Nanobody substitutions against a Ruminococcus DUF1492 protein

This site on the DUF1492 domain-containing protein from Ruminococcus poses a problem of mixed chemistry. It is mostly helical, with nonpolar side chains set among acidic and basic ones, so a binder has to cover greasy patches without stranding the charges beside them. The binder is a 119-residue nanobody, numbered sequentially along its chain, as is the target. All structures and outcomes here are computed, and none is measured in an assay.

Target sequence: MTKEELRRYGSIHRELADIARRLKALEENKGCHGMAYGDTPHQRGEPLSEAQRYVEKKDALERLYKKKQCDLLEEQTKIEDAIDSLPPDLRRLMRYRYIDCMTCEQVCVEMPCSWGSFHNWHREALAEIEKFV

Starting nanobody: EVQLVESGGGLVKPGGSLRLSCAASGFTFFPVQEAWFRQAPGKEREFVSKINLAGRTEYADSVKGRFTISRDNAKNSLYLQMNSLRAEDTAVYYCARYISYYGDEIFIWGQGTLVTVSS

Each variant is made from the parent, meaning the best design so far, and is compared with it.

K50→Y replaces a CDR2 lysine that only grazes target D100. Computed binding is weaker, and the starting design remains the parent. The variant cannot be placed reliably on the target. One possible reason is that the positive charge helps near D100, which also lies close to the binder's acidic E58.

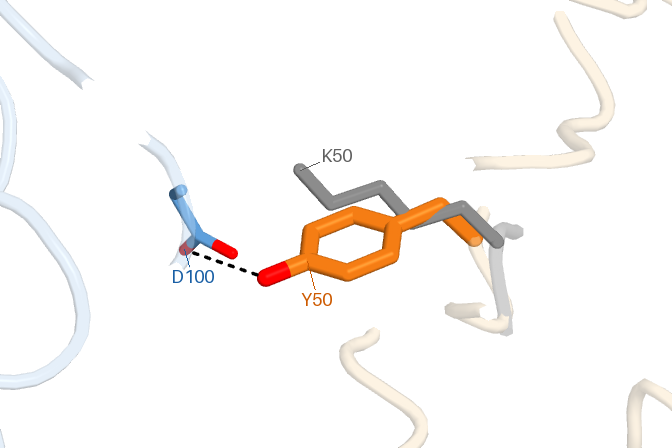
K50→Y beside target D100, with the old side chain in gray, the new one in orange and the target residue in blue. Throughout, dashed lines are the polar contacts of just the one model drawn; the discussion ignores those that don't recur across predictions.

F30→W enlarges a CDR1 residue that rests against target Q69 and hydrogen bonds to it through the backbone. Modeling suggests that the binder roughly retains its affinity, and the substitution is not kept. Tryptophan adds contact with target Y65 and K66 and a backbone hydrogen bond to Y65, so touching more surface here does not in itself improve the design.

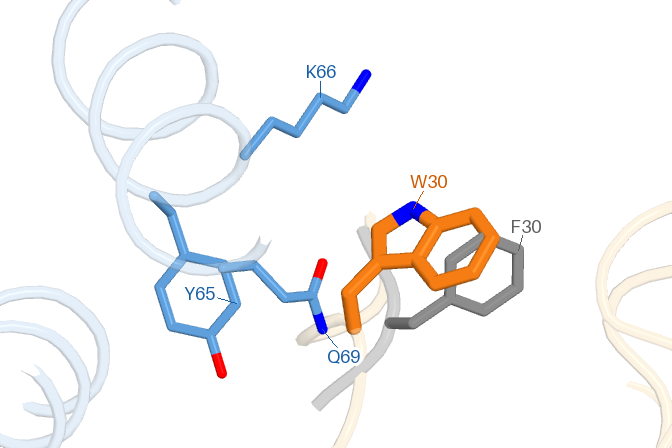
F30→W with target Y65, K66 and Q69.

I106→D puts an acid in CDR3 where isoleucine lies against target A17 and R21. In the prediction this seems to hurt binding, and I106 stays. No dependable bound structure emerges. Although aspartate could in principle pair with arginine, the position probably needs nonpolar contact with the alanine and the arginine's hydrocarbon stem.

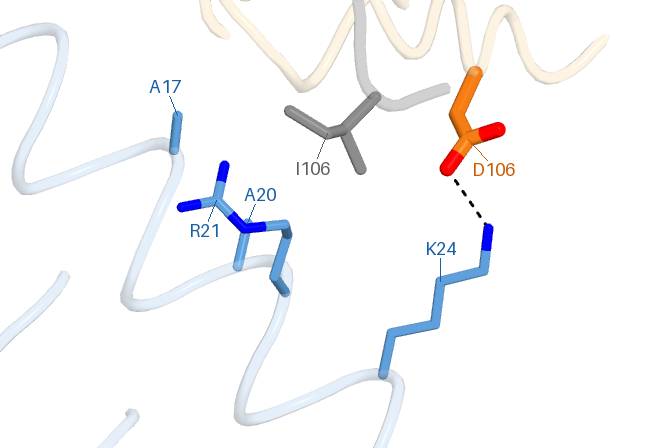
I106→D with target A17, A20, R21 and K24.

Y101→M removes a CDR3 ring that contacts target G10, H13, R14 and C101. The calculation gives weaker binding, so the parent is unchanged. The variant's placement is too uncertain to read contacts from. A flexible methionine may fit poorly because it offers neither the flat face of tyrosine nor a hydroxyl.

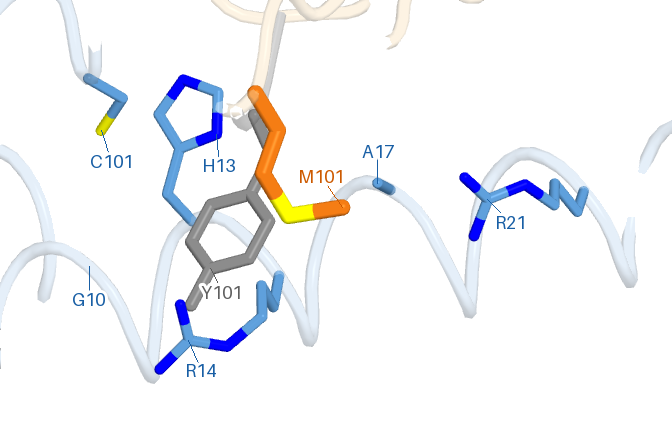
Y101→M with target G10, H13, R14, A17, R21 and C101.

Y101→S takes the same ring away from target G10, H13, R14 and C101, leaving a short side chain. The modeled binder gains affinity, and this variant becomes the parent. Serine hydrogen bonds to target H13 and touches R14, which the binder's Y102 now also reaches, while some contacts with target A17, Q76 and T103 lapse. Given the methionine result, the likely benefit is a small hydrogen bonding group close to the histidine, beyond simple removal of the ring.

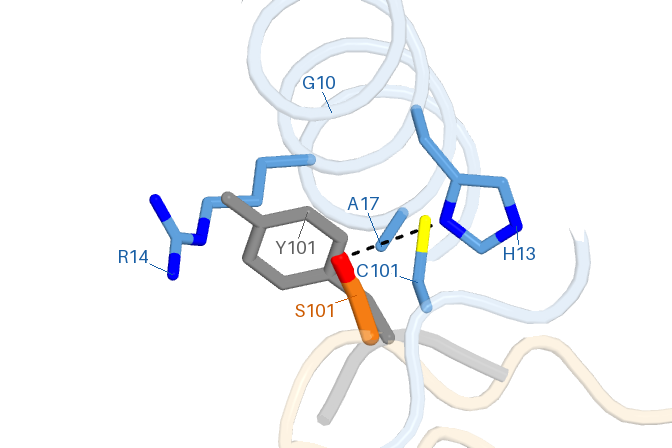
Y101→S with target G10, H13, R14, A17 and C101.

A54→L extends a CDR2 alanine that has no consistent target contact in this parent. The substitution seems binding-neutral in the model and is not adopted. Leucine reaches target Q76 and E80, while binder F27 loses contact with target K66. Laying a nonpolar side chain against two polar ones may simply earn little.

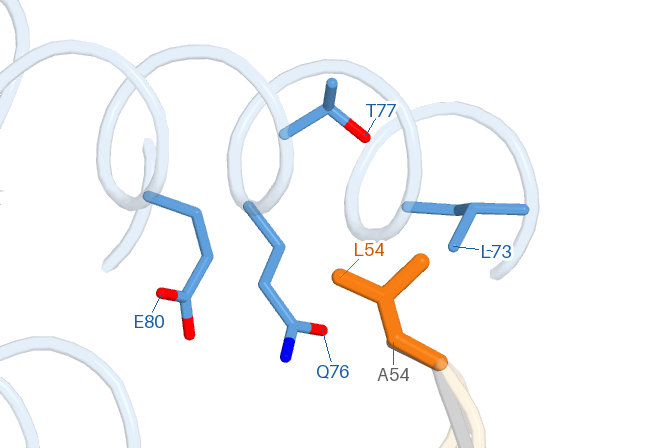
A54→L with target L73, Q76, T77 and E80, the old binder superimposed on the new pose.

V32→K places a long, positive side chain in CDR1 where valine just brushes target H13. Computed binding is far weaker, and the lysine is dropped. The model finds no convincing way to seat this variant. Lysine may be too long for the space, or its charge may be unwelcome beside target H13 and R14.

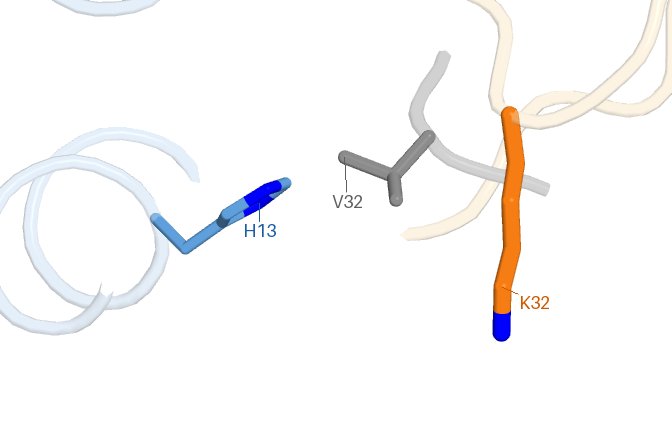
V32→K beside target H13.

V32→L + S101→Y enlarges the valine at the edge of target H13 and restores tyrosine in place of the serine that bonds to H13 and touches R14. Modeling suggests a loss of affinity, and neither substitution is kept. Leucine contacts target H13, L16 and L72, and tyrosine covers H13, R14 and C101, but binder Y102 leaves target R14. Losing the serine's hydrogen bond is a plausible cost, although this pair does not isolate either effect.

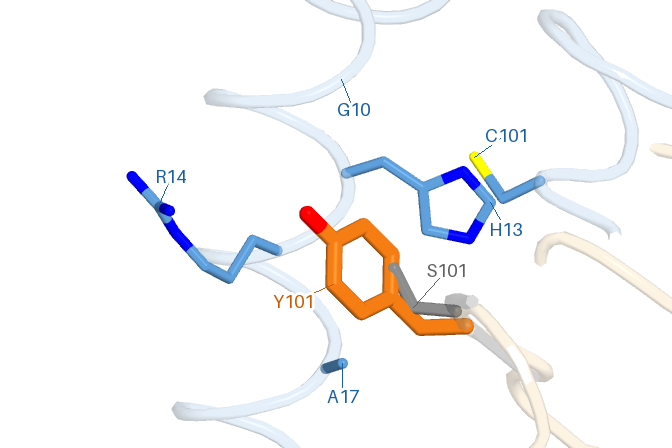
The S101→Y substitution of this pair, with target G10, H13, R14, A17 and C101.

V32→A + I99→L trims the valine near target H13 and reshapes a CDR3 side chain that sits on target A17. The pair seems to hurt predicted binding badly, and the parent stands. Alanine makes no lasting contact, leucine lies across target A17, A20 and R21, and the binder shifts. Its Y102 loses a backbone hydrogen bond with target C101, and its I106 comes off target R21. That rearrangement probably explains the loss, but either substitution could cause it.

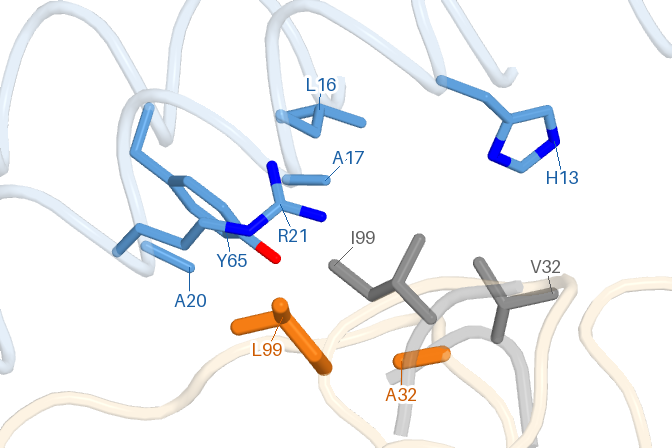
V32→A + I99→L with target H13, L16, A17, A20, R21 and Y65.

G103→N + D104→L alters a CDR3 glycine that skims target T103 and Q106 and an aspartate that forms a salt bridge with target R21. The computed result is much weaker binding, and both are discarded. No trustworthy complex is obtained. Leucine cannot keep the salt bridge, and asparagine may restrict a backbone shape that glycine permits, so there are two candidate causes.

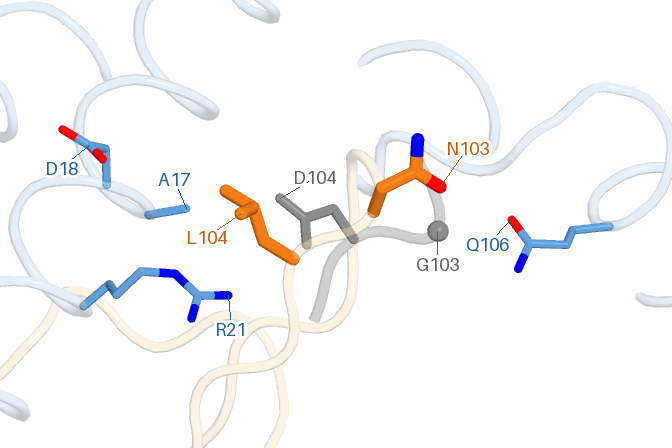
G103→N + D104→L with target A17, D18, R21 and Q106.

V32→D swaps the valine that brushes target H13 for an acid of similar size. Modeling suggests that the binder gains affinity, and D32 joins S101 in the parent. Aspartate rests against target H13 and hydrogen bonds to it. Binder L53, I99 and I106 gain contacts with target Q69, H13 and A17, respectively, while binder F27 leaves target K66. A short hydrogen bond acceptor appears to suit the histidine better than valine does, and far better than lysine.

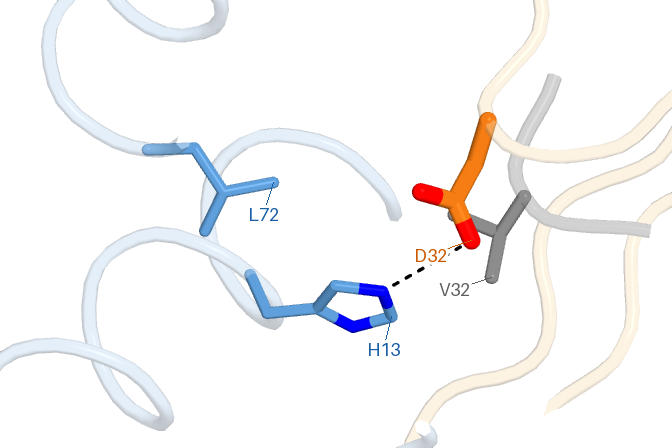
V32→D with target H13 and L72.

I106→V removes one carbon from the side chain lying on target A17 and R21. This seems to hurt binding severely in the prediction, so isoleucine is retained. The variant has no well-defined position on the target. Together with the aspartate result, this suggests that the position depends on isoleucine's reach as well as its nonpolar character.

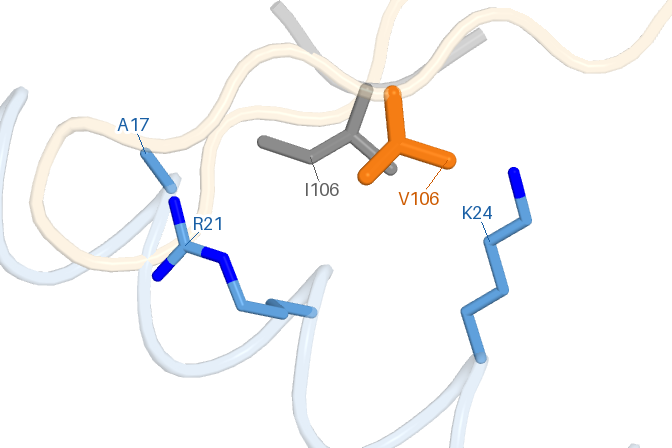
I106→V with target A17, R21 and K24, the variant superimposed on the earlier design's pose.

F107→S removes the ring from a CDR3 residue whose backbone hydrogen bonds to target K24. Binding is computed to be far weaker, and F107 stays. The bound arrangement is uncertain, and the parent's contact does not explain the loss, since serine has the same backbone. The ring may support the loop from within the nanobody.

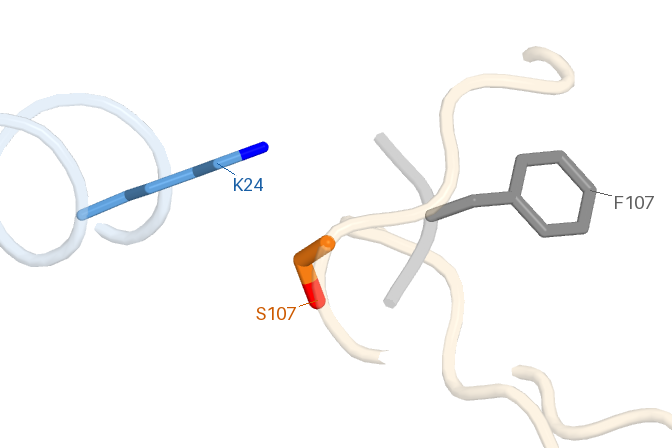
F107→S beside target K24.

G103→T adds a branched side chain to the binder glycine that lightly meets target T103 and Q106. The modeled binder loses affinity, and the glycine is kept. Threonine finds no steady partner, and the binder moves. It gains hydrogen bonds to target E62 and D100 but loses those from its D32 to target H13 and from its F30 backbone to target Y65. Glycine probably allows a loop shape that threonine disfavors.

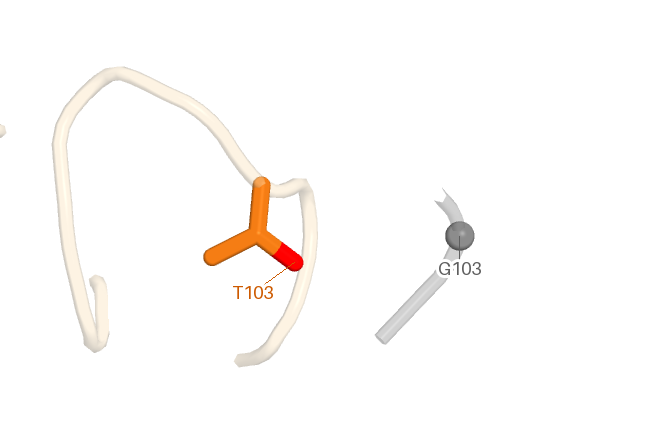
G103→T, with the old binder superimposed on the new pose and no target residue near enough to draw.

S101→Y replaces the serine that hydrogen bonds to target H13, this time alone and with binder D32 present. It seems to hurt predicted binding greatly, and serine remains. Tyrosine again spreads over target G10, H13, R14 and C101, but the serine's bond disappears. So do the salt bridge from binder D104 to target R21 and the contacts of binder I99 with target H13 and binder Y102 with target R14. The ring likely gains its own contacts at the expense of the rest of CDR3.

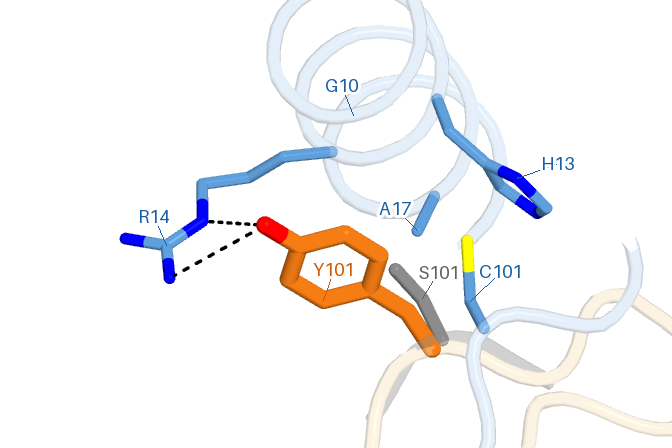
S101→Y with target G10, H13, R14, A17 and C101.

D32→L + I99→H replaces the aspartate bonded to target H13 and the isoleucine that contacts target H13, L16 and A17. Computed binding is weaker, and the parent is unchanged. Leucine touches target H13, L16 and L72. The new histidine keeps the isoleucine's partners and bonds to the backbone of target H13, while binder F107 loses its bond to target K24. Giving up the aspartate's hydrogen bond or placing a polar ring on a nonpolar patch could each be responsible.

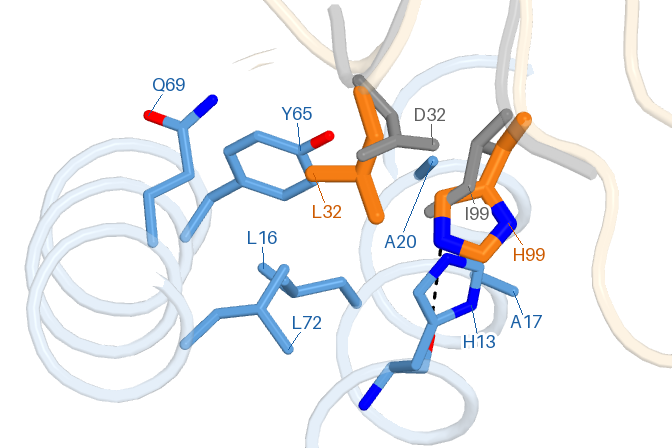
D32→L + I99→H with target H13, L16, A17, A20, Y65, Q69 and L72.

F29→Y + A54→L adds a hydroxyl to a CDR1 ring that lies on target A20 and L23, and lengthens the alanine that now grazes target L73 and Q76. Modeling suggests a gain in affinity, and both substitutions enter the parent. Tyrosine contacts target L23, E62, Y65 and K66, and leucine settles against target L73 and Q76. Binder G26 and T28 gain hydrogen bonds to target K58 and E62, respectively, while binder F30 loses its bond to target Y65. A better seated CDR1 is a plausible reason, as A54→L alone is neutral in an earlier parent, but neither substitution is isolated in this one.

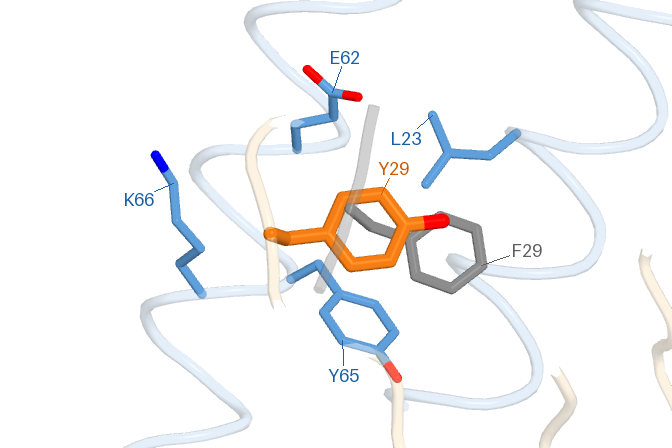
The F29→Y substitution of this pair, with target L23, E62, Y65 and K66 and the old binder superimposed on the new pose.

F30→Q + S100→Q changes the residue whose backbone bonds to target Q69 and a CDR3 serine in glancing contact with target H13, D100 and C101. The pair seems binding-neutral in the prediction and is not carried forward. Binder Q30 keeps the backbone bond, Q100 bonds to the backbone of target D100, and binder E1 picks up target K30 and Y54. These additions bring no clear benefit, and the main interaction at position 30 apparently does not need a ring.

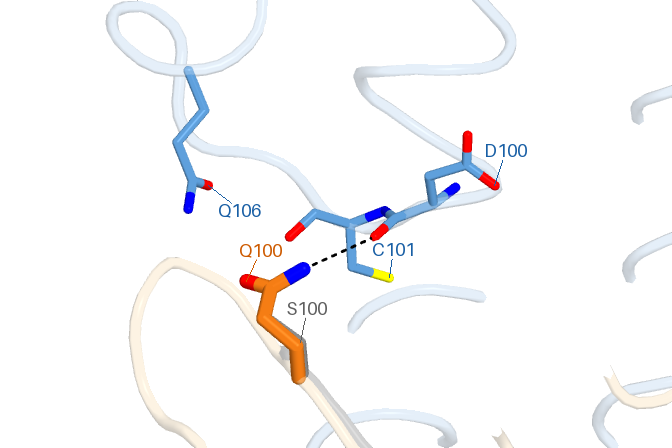
The S100→Q substitution of this pair, with target D100, C101 and Q106.

The best design overall carries F29→Y + V32→D + A54→L + Y101→S and is predicted to bind far better than the starting nanobody, with a confidently modeled interface.

Final nanobody: EVQLVESGGGLVKPGGSLRLSCAASGFTYFPDQEAWFRQAPGKEREFVSKINLLGRTEYADSVKGRFTISRDNAKNSLYLQMNSLRAEDTAVYYCARYISSYGDEIFIWGQGTLVTVSS

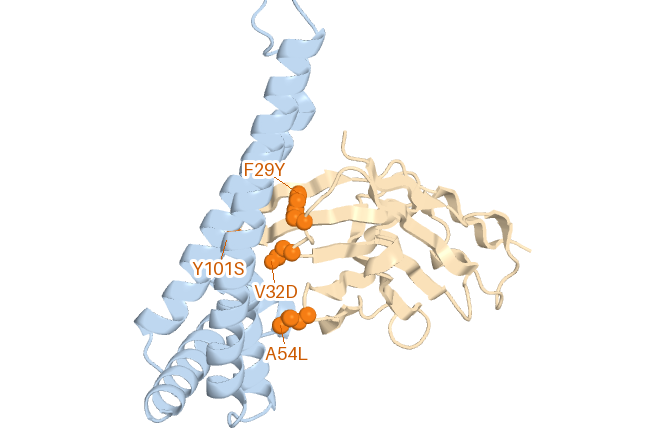
The whole final complex, with the target in pale blue, the binder in pale orange and the side chains that differ from the start as orange spheres.

The predictions favor a binder that meets target H13 with short polar side chains. Serine at binder position 101 and aspartate at 32 each help as single substitutions, although only the serine's hydrogen bond is evident in the final complex. Along the same target helix, they favor keeping isoleucine at binder positions 99 and 106 over the patch around target A17, and binder D104 opposite target R21. Of these three, only I106 is tested alone. Binder G103 and F107 appear to maintain the shape of CDR3, and Y102 pairs its backbone with target C101.

Elsewhere, the predictions favor binder Y29 against target L23, E62, Y65 and K66 together with binder L54 against target L73 and Q76. Binder R56 forms a salt bridge with target D100 but is untested, and position 30, which bonds through its backbone, tolerates different side chains. The changes to avoid in the binder are tyrosine or methionine at 101, lysine at 32, a shorter or acidic residue at 106, threonine at 103, serine at 107 and tyrosine at 50. Added contact alone is a poor guide to predicted affinity on this target, especially when it disturbs the contacts CDR3 already makes.